Minibinder variants against a putative Armatimonas transcriptional regulator

The target is a putative transcriptional regulator from Armatimonas, possibly a single domain of it.

Target sequence: MNISLDPPTQRRLEALAKKQNRPTEEVAAALMAAALFREPVQDRESELLHVISEGLPETLWARKAELDTRAESATLTPDQYQERLELLTQIERWQVARLEAVVELAQLREETPASVMQTLGILPL

Starting binder: DALDELEELARPFVDGNFSDVFEEILDVVKEDPYAFWFFILLVARRRRRNGDDDDDSDELLLAIDRLYDGVRRVARRRR

Backbone model:
């Protein structure tokens, strides 16, 4: 089977194989097998941790801060008002997805969601 | 119990009665620092149960943002 990889991916795979002192094809096969056949519980916990750790881009936060300043001084244009609402939508969806992942992770670990947040360094506001 | 209080506040909040419950939510947050996060989740879950999860009203989004700012000011004073 032939798989075409873009150059950055190819280089990262080759570096990993070199670090492990294994043939590149063997490492690729192992990674694909791990992705396809990993245990559902371990897979799920890893997925939840990934969701929880994802942040929104810093450019989004910078733009929100700019629009918040304009909202406070009542200088938003109609287009900027709509842009701000779109950012608020994205932030709300991100927060909800993150919190749902925290709740599910807490269930898997048989902990409270607050305990999970504390362990992961998610600060109370 | 704190979760029960937040659930009772989430309903009028989702229904658009933001000013009626704003200070009560802030009072709960003063006693439980993680309460804001749970409130956001409860609001989202209630909206999904009501079938409104694809229709975020402008007023709800702005109310959440103002609540976030209020919660942060409460948290800063505790420090």
């Amino acid at each position: 089977m032939n798989i075409s990889l873009d150059p950055p991916t190819q280089r990262r795979l080759e570096a990993l194989a070199k670090k492990q002192n294994r043939p590149t094809e063997e490492v690729a096969a192992a990674l694909m097998a791990a992705a396809l056949f990993r245990e559902p519980v371990q897979d799920r916990e890893s997925e939840l941790l990934h969701v929880i750790s994802e942040g929104l881009p810093e450019t989004l936060w910078a733009r929100k801060a700019e629009l918040d300043t304009r909202a406070e001084s009542a200088t938003l244009t109609p287009d900027q008002y709509q842009e701000r609402l779109e950012l608020l939508t994205q932030i709300e969806r991100w927060q909800v997805a993150r919190l749902e992942a925290v709740v599910e992770l807490a269930q898997l670990r048989e902990e409270t969601p607050a305990s999970v947040m504390q362990t992961l360094g998610i600060l109370p506001l | 119990d704190a979760l029960d209080e937040l659930e009772e506040l989430a309903r009028p909040f989702v229904d658009g009665n933001f000013s009626d419950v704003f200070e009560e939510i802030l009072d709960v947050v003063k006693e439980d620092p993680y309460a804001f996060w749970f409130f956001i989740l409860l609001v989202a879950r209630r909206r999904r149960r009501n079938g409104d999860d694809d229709d975020d009203s402008d007023e709800l989004l702005l109310a959440i943002d103002r609540l976030y700012d209020g919660v942060r000011r409460v948290a800063r004073r505790r420090r």

All structures and outcomes here are computational predictions, not measurements.

The Leu3Gln/Trp37Pro/Phe38Met/Tyr68Arg variant is compared with the starting binder, and its predicted binding is better. In helix 3, Trp37 lay against target Gln95, Leu99, Met117 and Leu125 and hydrogen-bonded to the Leu123 backbone. The compact Pro37 keeps Leu99 and Met117 and adds Pro124. Met38 keeps target Pro113 but loses Met117. In helix 4, Arg68 trades tyrosine's contact with target Leu125 for a salt bridge to Glu92, while binder Arg72 takes up Leu125. Position 3 makes no steady contact. The gain cannot be assigned to one mutation, and all four enter the working design.

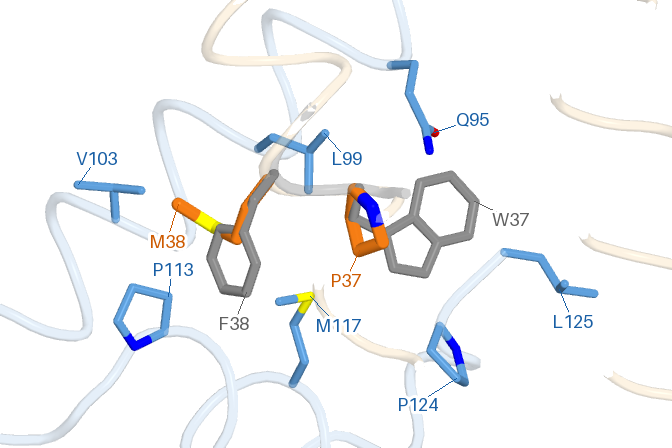
Trp37Pro and Phe38Met near target Leu99, Pro113, Met117 and Pro124, with old side chains gray, new ones orange and target residues blue. These views use one predicted model apiece and draw its polar contacts as dashes; the description keeps to bonds found in a majority of the models.

In the Tyr34Phe/Arg45Gln/Asp65Ala/Val71Ile variant, the binder's predicted hold on the target is weaker. Phe34 and Ile71 keep their predecessors' contacts. However, neutral Gln45 loses the salt bridge to target Glu100, and Ala65 loses those to Lys64 and Arg84. These lost charge pairs are a likely cost, despite a new one between binder Asp58 and target Arg93.

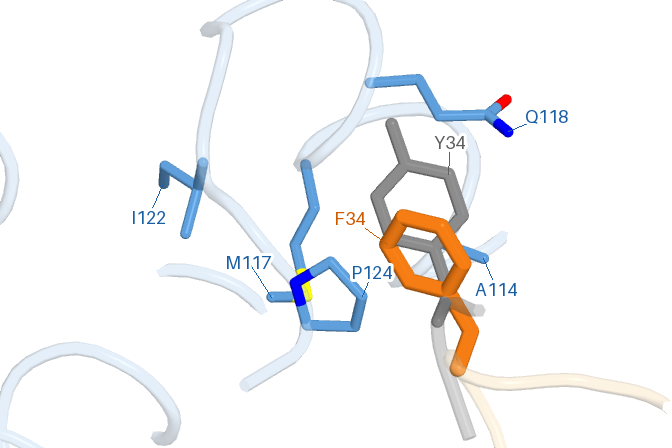
Tyr34Phe beside target Ala114, Met117, Gln118 and Pro124.

The Pro37Tyr/Leu61Pro variant's modelled binding parallels that of the working design, which stays in place. Tyr37 recovers the contacts tryptophan once made, including the hydrogen bond to the target Leu123 backbone. In helix 4, Pro61 keeps target Leu88 but gives up Thr89 and Glu92. A gain at one site may offset a loss at the other.

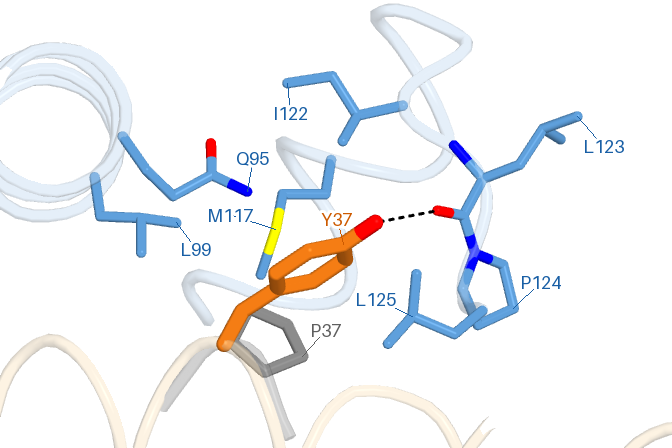
Pro37Tyr among target Gln95, Leu99, Met117, Leu123 and Leu125.

Scored against the working design, Phe36Met/Met38Phe/Leu61Gln/Asp65Tyr is predicted to bind far worse. It has no reliable placement on the target, so its new contacts are unknown. Plausibly, polar Gln61 suits the surface around target Leu88 less well than leucine, and bulky, neutral Tyr65 cannot replace the salt bridges to Lys64 and Arg84.

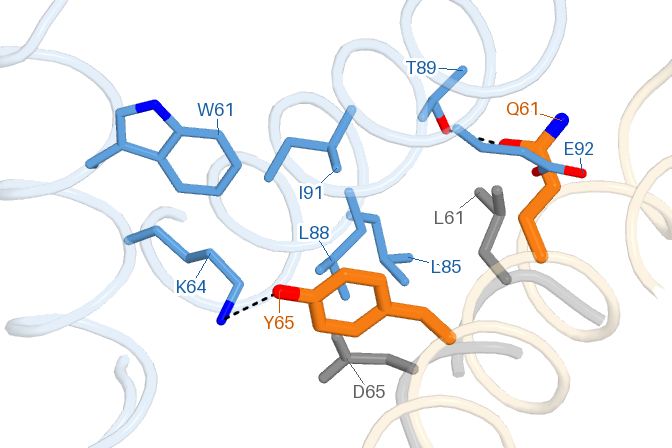
Asp65Tyr and Leu61Gln near target Lys64, Leu88, Thr89 and Glu92.

With Tyr34Phe/Pro37Arg/Ala44Val/Asp58Asn, the expected hold on the target is far weaker. The model does not settle on a bound arrangement. Arg37 would bring a charge to the nonpolar patch at target Leu99 and Met117, and Val44 adds bulk where alanine met Val96, but neither is tested alone.

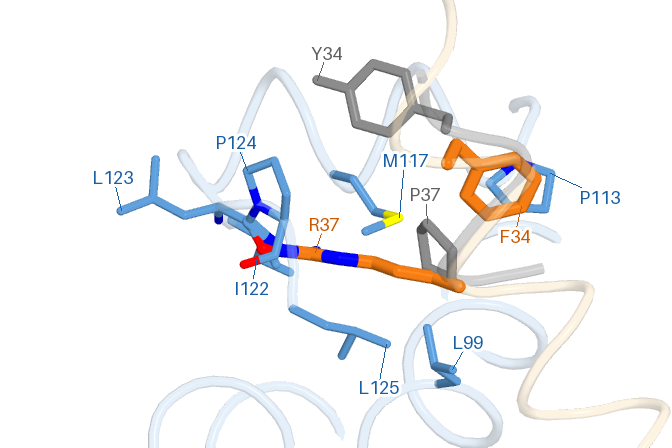
Pro37Arg and Tyr34Phe near target Leu99, Met117 and Pro124.

The Ala44Gly/Arg48Gln variant underperforms the working design in predicted binding. Alanine's methyl group rested on target Val96, whereas Gly44 only grazes Val96 and Glu92 and is generally less favorable in a helix. Gln48 loses the salt bridge to target Glu100. A new bridge from binder Arg47 to target Glu92 apparently fails to compensate.

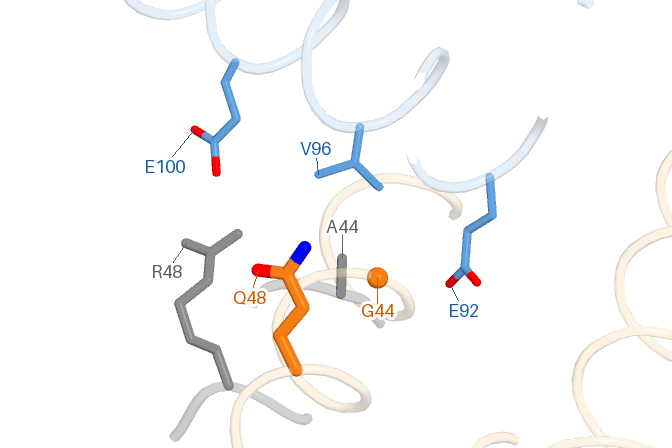
Ala44Gly and Arg48Gln facing target Glu92, Val96 and Glu100.

The Tyr34Val/Phe36Tyr/Pro37Ile/Arg45Lys variant is scored next, and its computed binding is worse. Tyr34 spanned target Ala114, Met117, Gln118 and Pro124, but the short Val34 only brushes Pro113 and Ala114. Ile37 loses target Pro124, and Lys45, though still positive, makes no steady bridge to Glu100. Tyr36 moves from target Leu125 to Pro124 and hydrogen-bonds to Gln95, evidently too little to offset the losses.

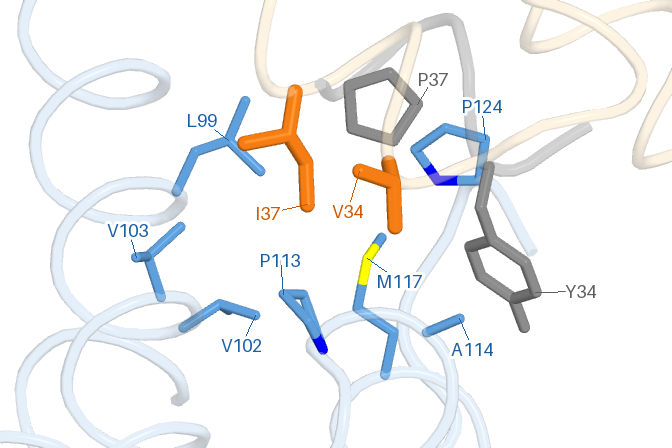
Pro37Ile and Tyr34Val near target Leu99, Ala114, Met117 and Pro124.

In the Leu61Glu/Arg68Glu variant, the modelled hold is far weaker. No dependable complex emerges. Both original residues contacted target Glu92, Leu61 by packing and Arg68 through a salt bridge, so the glutamates probably bring repulsion to a site that had a nonpolar neighbor and an opposite charge.

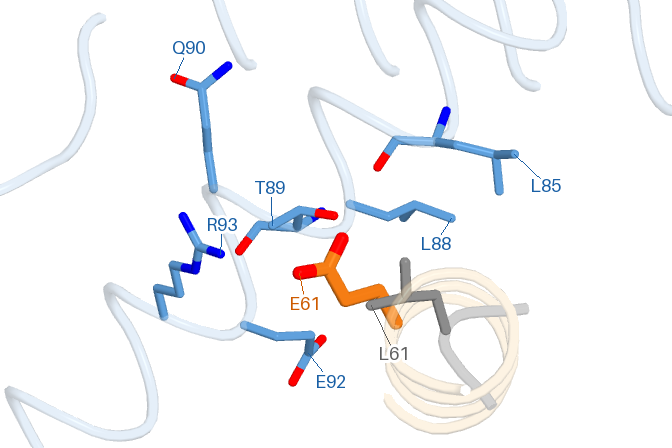
Leu61Glu near target Leu88, Thr89 and Glu92, with the variant overlaid on the earlier design's pose.

Predicted binding of Tyr34Thr/Pro37Val falls short of the working design. Thr34 touches target Pro113 and hydrogen-bonds to the Ala114 backbone, but lacks tyrosine's reach to Met117, Gln118 and Pro124. Val37 keeps target Leu99 and Met117, yet both it and binder Pro33 lose Pro124. As with Val34 and Ile37, the branched side chains seem to cover this patch less well.

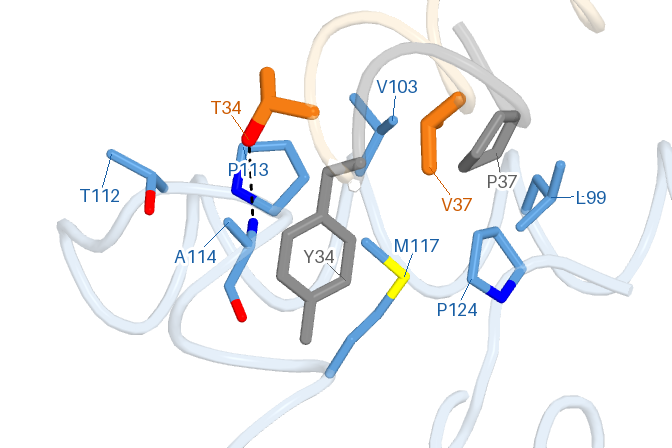
Tyr34Thr and Pro37Val near target Pro113, Ala114, Met117 and Pro124, with the old binder overlaid on the new pose.

Compared with the working design, Gln3Glu/Glu23Arg/Asp52Glu/Ile64Leu is judged far worse in predicted binding. Positions 3 and 23 have no steady target contact before or after. Glu52, in a loop, gains a salt bridge to target Arg93, while Leu64 loses isoleucine's contact with Glu92. Binder Pro33 and Pro37 also slip off target Pro124. These changes do not readily explain so large a drop.

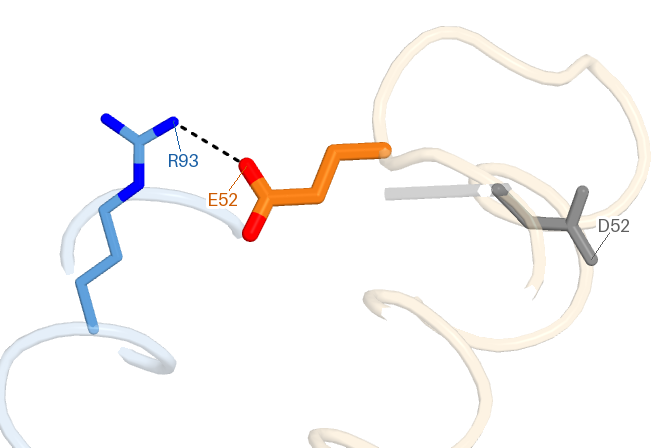
Asp52Glu beside target Arg93, with the old binder overlaid on the new pose.

In the Pro33Ala/Asp58Tyr/Leu61Arg/Leu62Val variant, the expected hold is weaker. Ala33 keeps target Pro124. Tyr58 keeps target Leu85 and adds Tyr81 and a hydrogen bond to Arg84, while Arg61 hydrogen-bonds to Thr89 but loses Glu92. The shorter Val62 leaves target Leu85 and only skims Arg84 and Leu88. The new hydrogen bonds may be worth less than the nonpolar packing of the leucines.

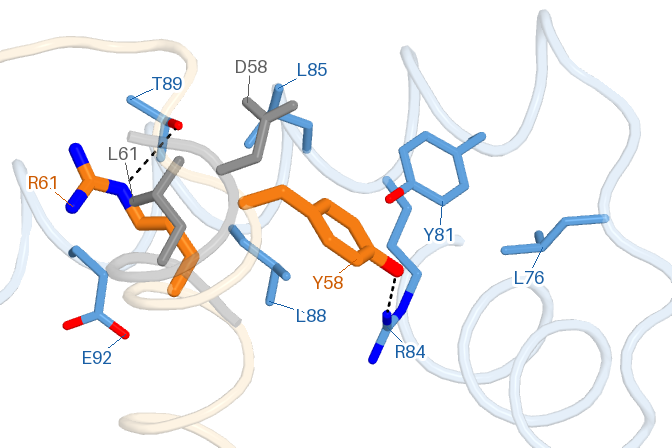
Leu61Arg and Asp58Tyr along target Tyr81, Arg84, Leu85, Leu88 and Thr89.

The Phe36Lys/Pro37Ser/Arg48Asp/Leu62Glu variant's computed binding falls far below the working design's. Its position on the target is uncertain. Charged or polar groups replace side chains that met target Leu125, Leu99 and Leu85, and Asp48 puts a negative charge where arginine paired with Glu100. Any of these could contribute.

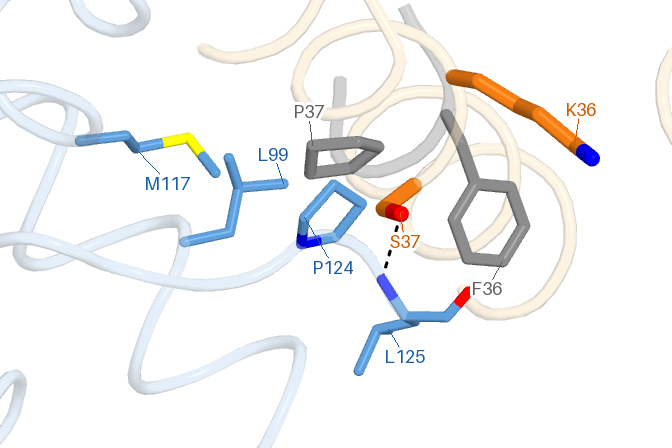
Pro37Ser and Phe36Lys near target Leu99, Met117, Pro124 and Leu125.

The Asp15Ala/Ala75Leu variant is scored against the working design, and its predicted binding is better. Ala75, near the end of helix 4, had no steady contact in the working design, whereas the longer Leu75 reaches target Leu125. Binder Tyr34 also gains a hydrogen bond to the target Ile122 backbone. The added nonpolar contact is a plausible cause, although Ala15, which makes no steady contact, could help indirectly. Both mutations join the working design.

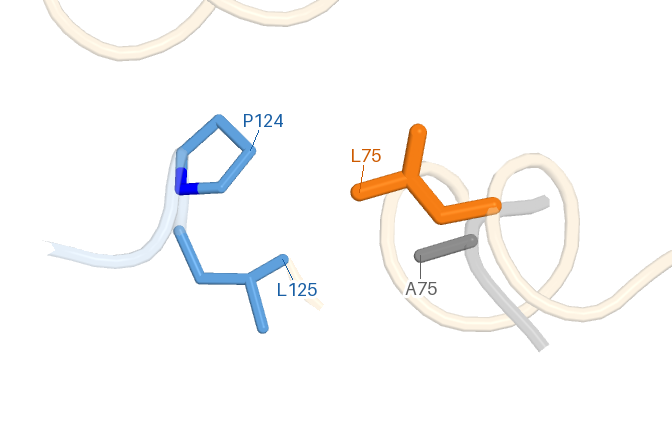
Ala75Leu beside target Pro124 and Leu125.

With Tyr34Phe/Met38Phe/Leu61Val/Leu75Trp, the modelled hold is weaker. Phe34 keeps the ring contacts but lacks the hydroxyl and loses the bond to the target Ile122 backbone. Phe38 loses methionine's contacts with target Val103 and Pro113, and Val61 retains only Leu88. Trp75 adds target Pro124 to Leu125, but the losses appear to outweigh this.

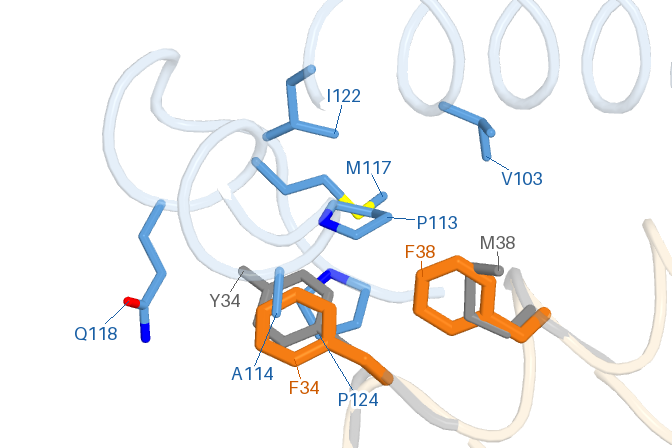
Tyr34Phe and Met38Phe near target Val103, Pro113, Met117 and Ile122.

The Ala44Pro/Leu75His variant underperforms the working design by a wide margin in predicted binding. It cannot be placed with confidence. Proline at 44 probably distorts helix 3 where it meets target Val96, unlike Pro37, which lies nearer the start of the helix. His75 also offers target Leu125 a more polar partner.

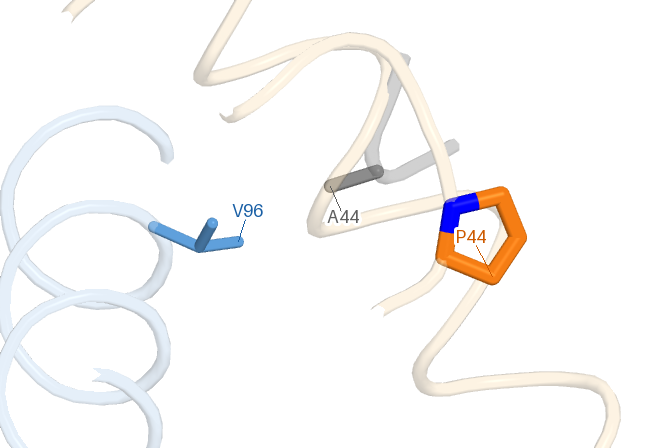
Ala44Pro beside target Val96, with the variant overlaid on the earlier design's pose.

Against the working design, Pro33Val/Pro37Tyr/Leu41Tyr/Ile64His is predicted to bind far worse. No trustworthy bound structure is found. Tyr37 was tolerated earlier, so suspicion falls on the other mutations or the combination. Tyr41 may be too large where leucine met target Leu99 and Glu100. Val33 alters a contact with target Pro124, while Ile64 only grazed Glu92.

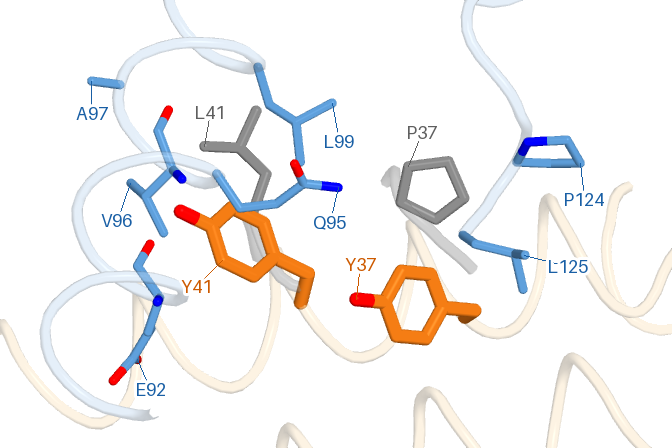
Leu41Tyr and Pro37Tyr near target Val96, Leu99 and Leu125, with the variant overlaid on the earlier design's pose.

The best design overall carries Leu3Gln/Asp15Ala/Trp37Pro/Phe38Met/Tyr68Arg/Ala75Leu. Its interface is confidently modelled, and it is predicted to bind far better than the starting binder.

Final binder: DAQDELEELARPFVAGNFSDVFEEILDVVKEDPYAFPMFILLVARRRRRNGDDDDDSDELLLAIDRLRDGVRRVLRRRR

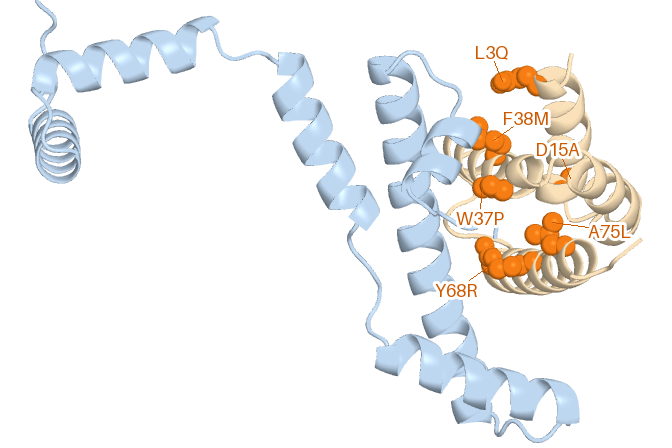
The final complex, with the target pale blue, the binder pale orange and side chains that differ from the start as orange spheres.

The predictions favor a binder whose helices 3 and 4 combine nonpolar packing with well-placed charges, though most positions were changed only in combination. In helix 3, they favor tyrosine at 34 for target Met117, Pro124 and the Ile122 backbone, proline or possibly tyrosine at 37, and methionine at 38 for target Val103 and Pro113. Binder Ile40 and Leu41 cover target Leu99, a small Ala44 meets Val96, and arginines at 45 and 48 pair with Glu100.

In helix 4, they favor leucines at 61 and 62 against target Leu88 and Leu85, with aspartate at 65 for Lys64 and Arg84. Target Leu125 is surrounded by binder Phe36, Val71, Leu75, Arg72 and Arg68, whose earlier salt bridge is not seen in the final model.

The predictions argue against short side chains at 34, charged or small polar ones at 37, glycine or proline at 44, acidic residues facing target Glu92 or Glu100, and giving up nonpolar packing or salt bridges for new hydrogen bonds.